Shaping a minibinder for eukaryotic translation initiation factor 5A

Our target is eukaryotic translation initiation factor 5A: MEEYDNEAKHESGSKTYPVQCSSLRKNGHVMLKNRPCKIMEMSTSKTGKHGHAKVHLVGIDIFTNKKYEDLCPSTHNIDVPNISRSDYTLVDIEDNFASLMDDAGNIRSDLKIPDNEVGAKIKQDFENNVEVILSVLAACGEECIISAKPSAN

Our starting design is a helical minibinder of 69 residues: METPEERRIFYLIENADGMSREAVAERVAAELGIDIEEAKRLVRALLIVKRHGKEGLREILRMFQRRRQ

Modelled complex:
């Protein structure tokens, strides 16, 4: 029995949790080079001559879009980010910051409109008086607006 | 509770049916002493949250007031 909690880096409030590398799947998520990444490609090498395959992982950082790669023995653990998604009603845009309201009526104004096609569509819809719901992704102490859709209302 | 200014703005928003957004914005600009472009943004936000009740309206007004500070 371990009286120190040095082995149990568990999911209680943790930014990441360990899984066996063989359990990873394309379009899932994994920590690569200490960055939260979406898995874009996976391949398994059978050149482990004493029985164990290695998994080649290619991922894209979900916040920066940088590409990362790593090799993981299939039976080893690798960290996976805890990811949360929240939807907000877009109520204003000022100086490229979005003002977002949750279901309880609380407003936050700390997130920038992304500098990409999603962001351009958000600005266009907002200017055309289309009510827009934004999805915000949070992982590893970072947050960003990742998608938008018109309100069904 | 609500200030008299807040009460007048909420009344305008609640009774905005049949008015253009620009007409509502002109009245809001006059009530608050702000320029028309700021009033247009405020009215848009207020109309978006109108269905969430007075709590939403109050939060929008507070957000805009903080920006003017």
């Amino acid at each position: 029995m371990e009286e120190y909690d040095n082995e149990a880096k568990h999911e209680s409030g943790s930014k990441t949790y360990p899984v066996q590398c063989s359990s990873l799947r394309k379009n899932g998520h994994v920590m690569l080079k200490n960055r939260p990444c979406k898995i874009m490609e996976m391949s398994t090498s059978k050149t482990g001559k004493h029985g164990h395959a290695k998994v080649h992982l290619v991922g894209i950082d979900i916040f920066t879009n940088k590409k990362y790669e790593d090799l993981c023995p299939s039976t080893h653990n690798i960290d996976v980010p805890n990811i949360s998604r929240s939807d907000y009603t877009l109520v204003d845009i000022e100086d490229n910051f979005a003002s977002l309201m949750d279901d309880a009526g609380n407003i936050r104004s700390d997130l920038k409109i992304p500098d990409n096609e999603v962001g351009a569509k958000i600005k266009q819809d907002f200017e055309n008086n289309v009510e827009v719901i934004l999805s915000v992704l949070a992982a590893c102490g970072e947050e960003c607006i990742i998608s938008a859709k018109p309100s069904a209302n | 509770m609500e200030t008299p200014e807040e009460r007048r703005i909420f009344y305008l928003i609640e009774n905005a049916d049949g008015m253009s957004r620009e007409a509502v914005a002109e009245r809001v600009a006059a009530e608050l002493g702000i320029d028309i472009e700021e009033a247009k943004r405020l009215v848009r936000a207020l109309l978006i949250v109108k269905r969430h009740g007075k709590e939403g309206l109050r939060e929008i007004l507070r957000m805009f007031q903080r920006r003017r500070q």

The site is a patch of target strands bearing the nonpolar Val91, Met101 and Ile107 and the acidic Asp92 and Glu94, with Phe126, Glu127, Asn129 and Glu131 nearby. The binder meets it mainly with helices 3 and 4. Residues numbered above 69 are always the target's, and the rest are the binder's.

All structures and outcomes here are computed, not measured. Each mutant is made from the current lead, the best design so far, and compared with it.

We begin with Arg44→Asn + His52→Leu + Glu59→Leu. Arg44 rests on the target's Phe126, pairs with Glu127 and hydrogen-bonds to Asn129; His52 lies against Met101, and Glu59 against Ile107. The prediction flags this mutant as far looser than the current lead. No reliable placement emerges. Losing arginine's reach and charge may matter, but we cannot separate the replacements.

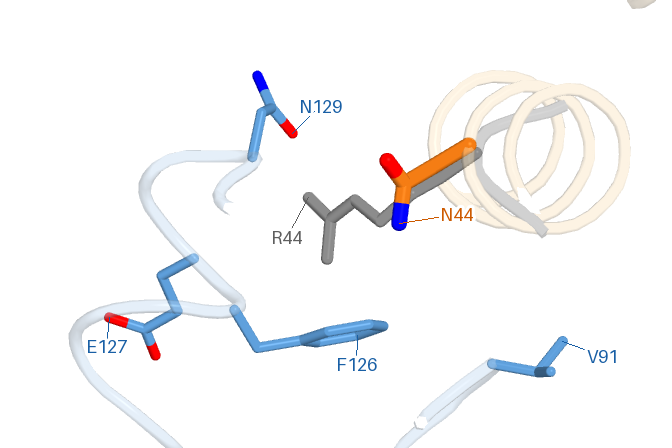
Arg44→Asn near Val91, Phe126, Glu127 and Asn129, with the old side chain gray, the new one orange and target residues blue. The close-ups each come from a single predicted structure, whose polar contacts are dashed; the description keeps to bonds found in a majority of the models.

Now consider Arg41→Gln + Glu59→Asn + Arg67→Ile. These arginines form salt bridges with the target's Asp92 and Glu94, Arg67 also bonds to Ser99, and Glu59 touches Ile107. The combination likely makes a looser binder. Gln41 hydrogen-bonds to Glu94 and Asn59 to the Gly105 backbone, while Ile67 finds no lasting partner. Stripping positive charge from an acidic patch is a plausible cause.

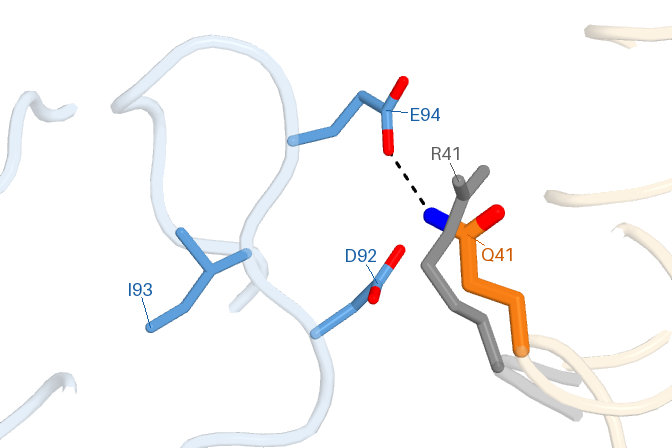
Arg41→Gln beside Asp92, Ile93 and Glu94.

In Arg44→His + Val49→Leu + Phe64→Asn, we alter the residue facing Phe126, Glu127 and Asn129, a valine against Met101, and a ring that grazes Asp92. Introduced into the current lead, these produce a large predicted loss in binding. The binder's position becomes uncertain, so we have no new contacts to read and no single replacement to blame.

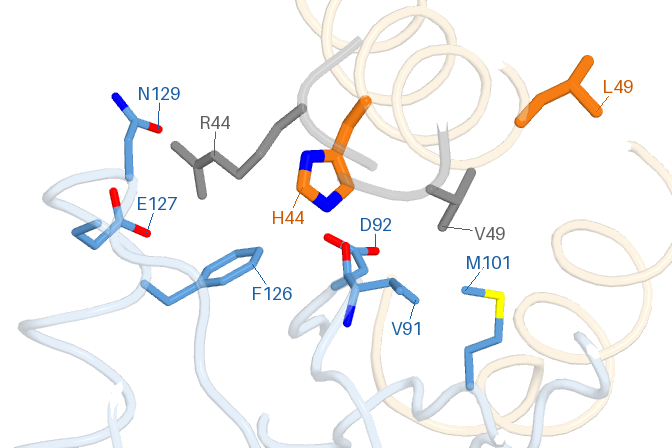
Arg44→His + Val49→Leu, overlaid on the earlier pose, near Val91, Met101, Phe126 and Glu127.

Arg41→Tyr puts an aromatic ring where arginine pairs with Asp92 and Glu94. It shifts predicted binding unfavorably. Tyrosine holds no consistent contact with the target, and being neutral, it presumably cannot make up for the salt bridges.

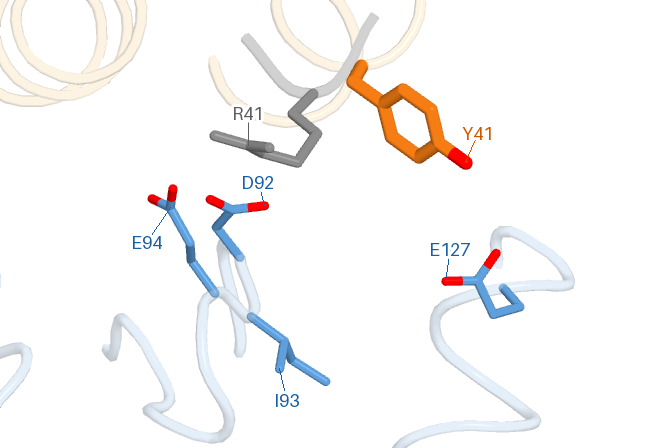
Arg41→Tyr near Asp92, Ile93, Glu94 and Glu127.

Over on helix 2, Arg21→His replaces a residue that touches and hydrogen-bonds to the target's Asn129. This mutant is probably indistinguishable from the current lead in predicted binding. His21 loses touch with the target, while His52 gains a hydrogen bond to Glu131. The original contact seems dispensable, or is compensated, and we keep Arg21.

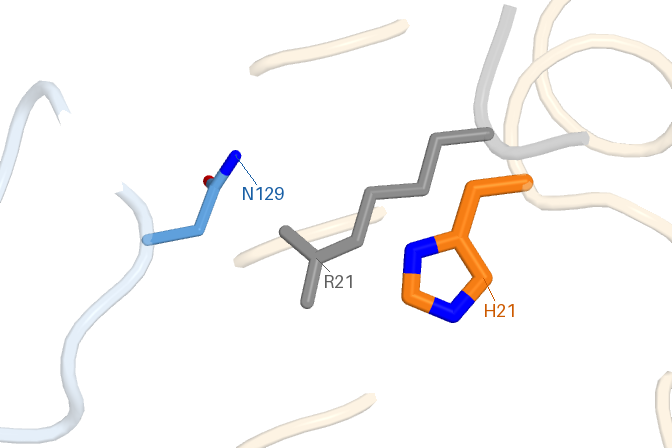
Arg21→His near Asn129.

Arg67→Lys changes the helix 4 residue that bridges to Asp92 and Glu94 and bonds to Ser99. It is expected to make the binder neither appreciably tighter nor looser. Lysine retains those polar contacts, suggesting that either long, positive side chain serves here. Arg67 stays.

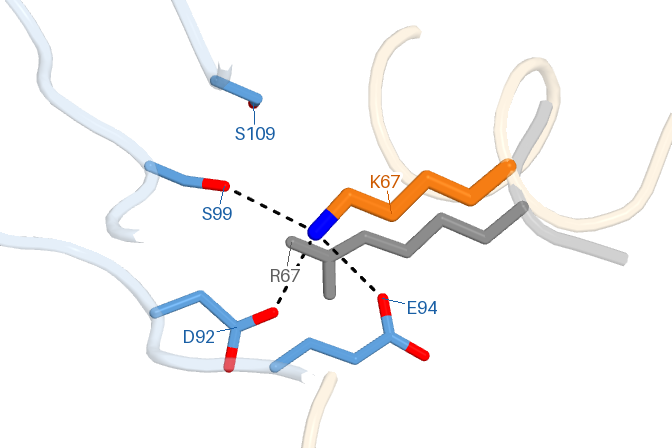
Arg67→Lys among Asp92, Glu94, Ser99 and Ser109.

With Arg41→Phe, a purely nonpolar ring replaces the partner of Asp92 and Glu94. It produces a loss in modelled binding. Phe41 leans on Asp92 without offering it a charge, which is the likely problem. New contacts appear elsewhere, including Ile48 with Thr89, but Val49 leaves Met101 and Ile60 leaves Val91.

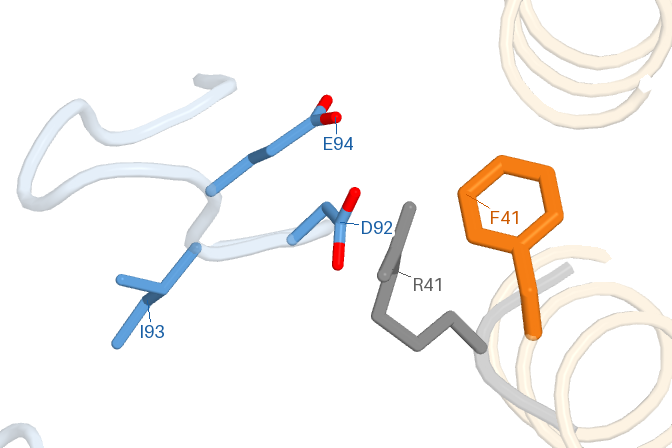
Arg41→Phe beside Asp92, Ile93 and Glu94.

Arg51→Gln neutralizes the helix 3 residue paired with the target's Glu131. It leaves predicted binding about where it was. Glutamine has no persistent target contact, so this salt bridge apparently contributes little, as is common for ion pairs exposed to water. The current lead is unchanged.

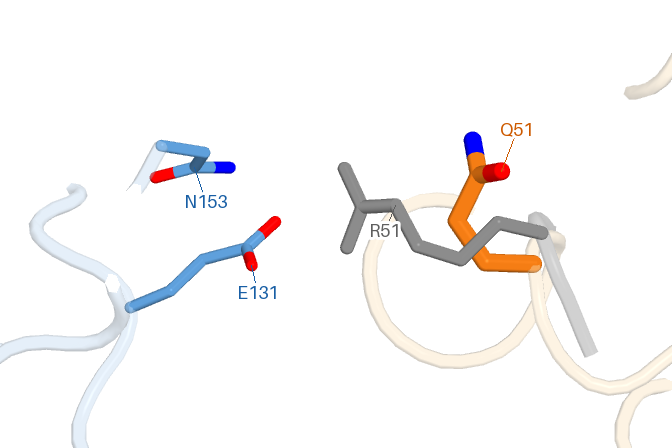
Arg51→Gln near Glu131 and Asn153.

Arg41→Asn offers Asp92 and Glu94 a small amide in place of their arginine partner. This one is flagged as probably far looser, with no dependable bound structure. Asparagine lacks both charge and reach, though without contacts we cannot say why it fares worse than the aromatic rings.

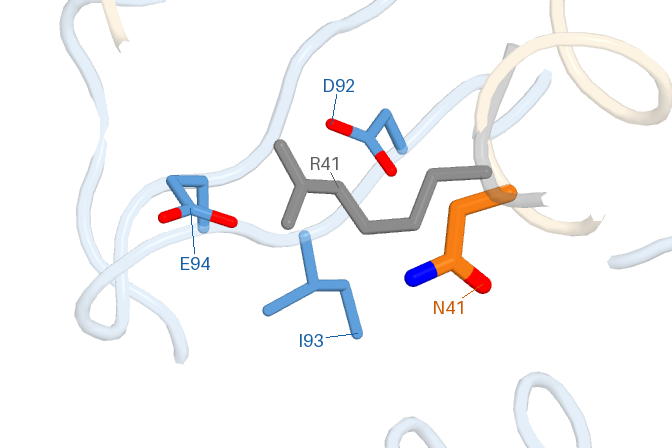
Arg41→Asn near Asp92, Ile93 and Glu94.

Arg41→Lys presents the same acids with an amine instead of a guanidinium group. It is predicted to make a tighter binder, and becomes the current lead. Lys41 keeps the salt bridges and adds a hydrogen bond to the Ile93 backbone, although Arg67 gives up its bridge to Glu94. The compact charged tip seems to fit better between the acids and the strand.

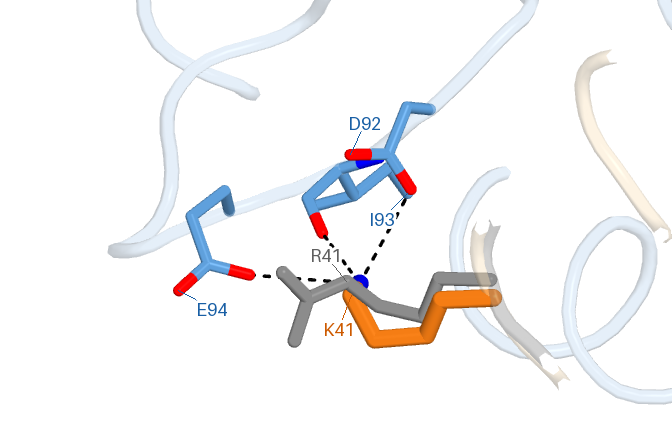
Arg41→Lys beside Asp92, Ile93 and Glu94.

Next comes Val24→Ile + Gly56→Ala + Glu59→Gln. Neither Val24 nor Gly56 has a stable target contact, and Glu59 lies on Ile107. Together the replacements produce a predicted gain in binding, and we carry them all forward. Gln59 stays on Ile107 and hydrogen-bonds to the Gly105 and Ile107 backbone, Ala56 brushes Met101 and Gly105, and Ile24 remains out of contact. An amide can donate hydrogen bonds where a carboxylate cannot, and alanine favors a helix more than glycine does, but neither effect is isolated.

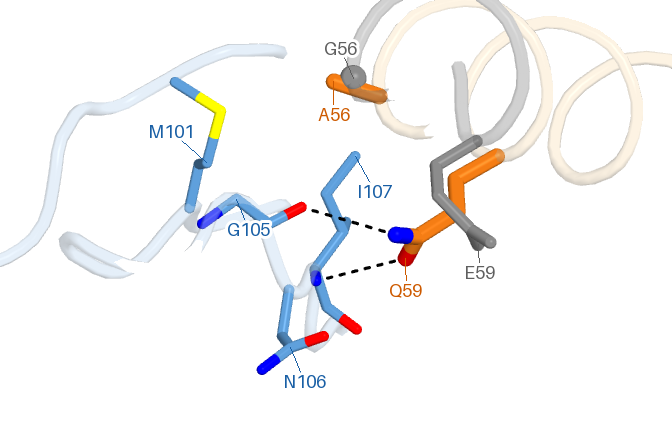
Glu59→Gln + Gly56→Ala near Met101, Gly105, Asn106 and Ile107.

Arg67→Gln replaces a residue that now pairs with Asp92 and rests against Glu94. Placed in the current lead, it shifts computed binding sharply for the worse. Gln67 only skims Asp92 and Ser99, and Val49 slips off Val91. Since lysine was tolerated here earlier, positive charge looks like the requirement.

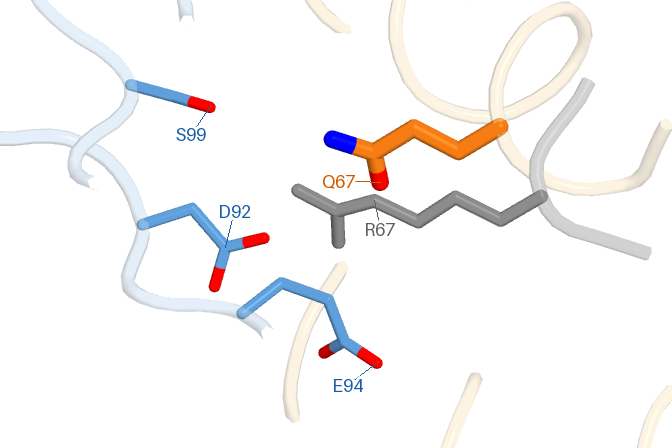
Arg67→Gln near Asp92, Glu94 and Ser99.

Take Arg44→Lys + Ile48→Leu + Phe64→Leu. Arg44 lies on Phe126, bonds to its backbone and pairs with Glu127; Ile48 covers Val91, and Phe64 meets Asp92. The prediction marks this mutant as much looser. Lys44 keeps Phe126 but trades Glu127 for Asn129, Leu48 touches Val91 and Glu131, and Leu64 hardly reaches Asp92. Lys41 also loses its bridge to Asp92. These conservative replacements may together disturb the charge pairing.

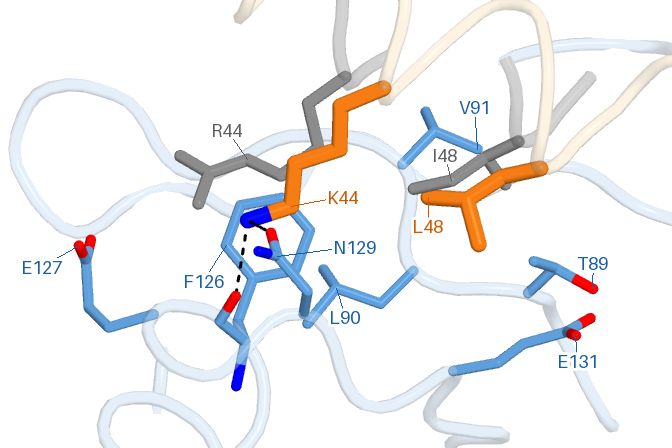
Ile48→Leu + Arg44→Lys near Val91, Phe126, Glu127, Asn129 and Glu131.

In Arg21→Phe + Arg44→His + Phe64→Val, the outgoing residues lightly touch Asn129, engage Phe126 and Glu127, and rest on Asp92, respectively. The mutant is expected to be a far looser binder, and no trustworthy complex results. Every replacement of Arg44 so far accompanies a large predicted loss, but none comes alone, so its importance remains an inference.

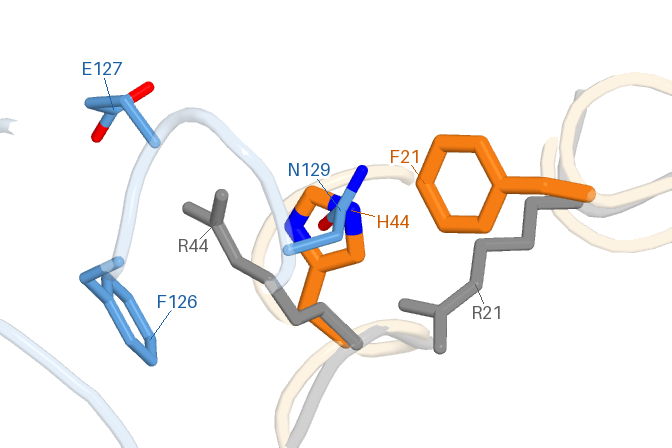
Arg44→His + Arg21→Phe, overlaid on the earlier pose, near Phe126, Glu127 and Asn129.

His52→Ala trims a ring lying against the target's Met101 down to a methyl group. It produces a gain in modelled binding and becomes the current lead. Ala52 still touches Met101, so the contacts alone do not explain the gain. Perhaps a small nonpolar group sits more comfortably against methionine.

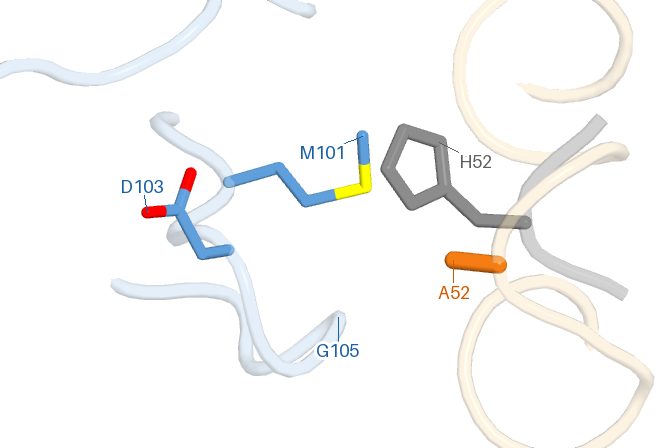
His52→Ala near Met101, Asp103 and Gly105.

Val49→Tyr enlarges a residue nestled against the target's Val91 and Met101. It shifts predicted binding strongly in the unfavorable direction. Tyr49 leaves Met101 to touch Thr89, Leu90, Val91 and Glu131, and hydrogen-bonds to the Leu90 backbone. Meanwhile Ile48 loses Val91, Arg51 loses Glu131, and Gln59 loses its bond to Gly105. The ring appears to gain its contacts by displacing the binder.

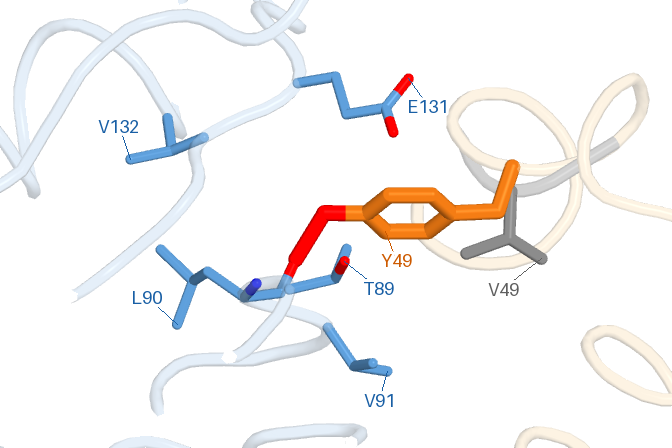
Val49→Tyr, with the old binder overlaid on the new pose, near Thr89, Leu90, Val91 and Glu131.

Our best design therefore carries Val24→Ile + Arg41→Lys + His52→Ala + Gly56→Ala + Glu59→Gln, and its predicted binding is far better than that of the starting design: METPEERRIFYLIENADGMSREAIAERVAAELGIDIEEAKKLVRALLIVKRAGKEALRQILRMFQRRRQ

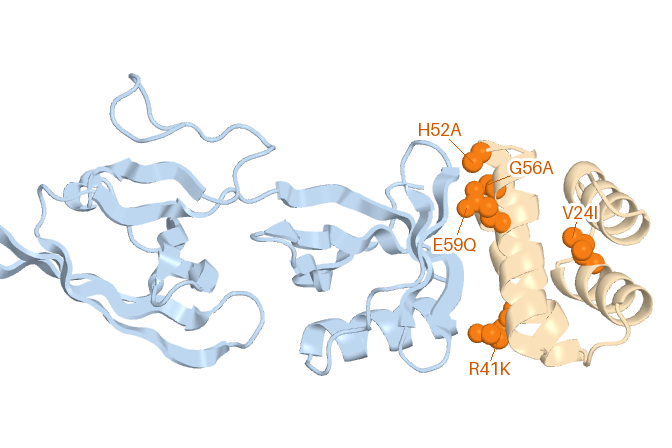
The final complex, with the target pale blue, the binder pale orange and side chains that differ from the start as orange spheres.

What does this target want? The predictions favor positive charge facing its Asp92 and Glu94: lysine at binder position 41, and arginine at 67, where lysine did about as well in the starting design. They also favor keeping Arg44 against Phe126 and Asn129, although that evidence comes only from combined replacements.

Across the target's Val91, Met101 and Ile107, they favor modest nonpolar side chains: Ile48, Val49, Ala52 and Ile60. Gln59 supplies backbone hydrogen bonds, but its benefit is inseparable from that of Ala56 and Ile24. Arg21 and Arg51 appear more forgiving. What the predictions advise against is a neutral residue at 41 or 67, or a bulky ring at 49, even one that makes new contacts.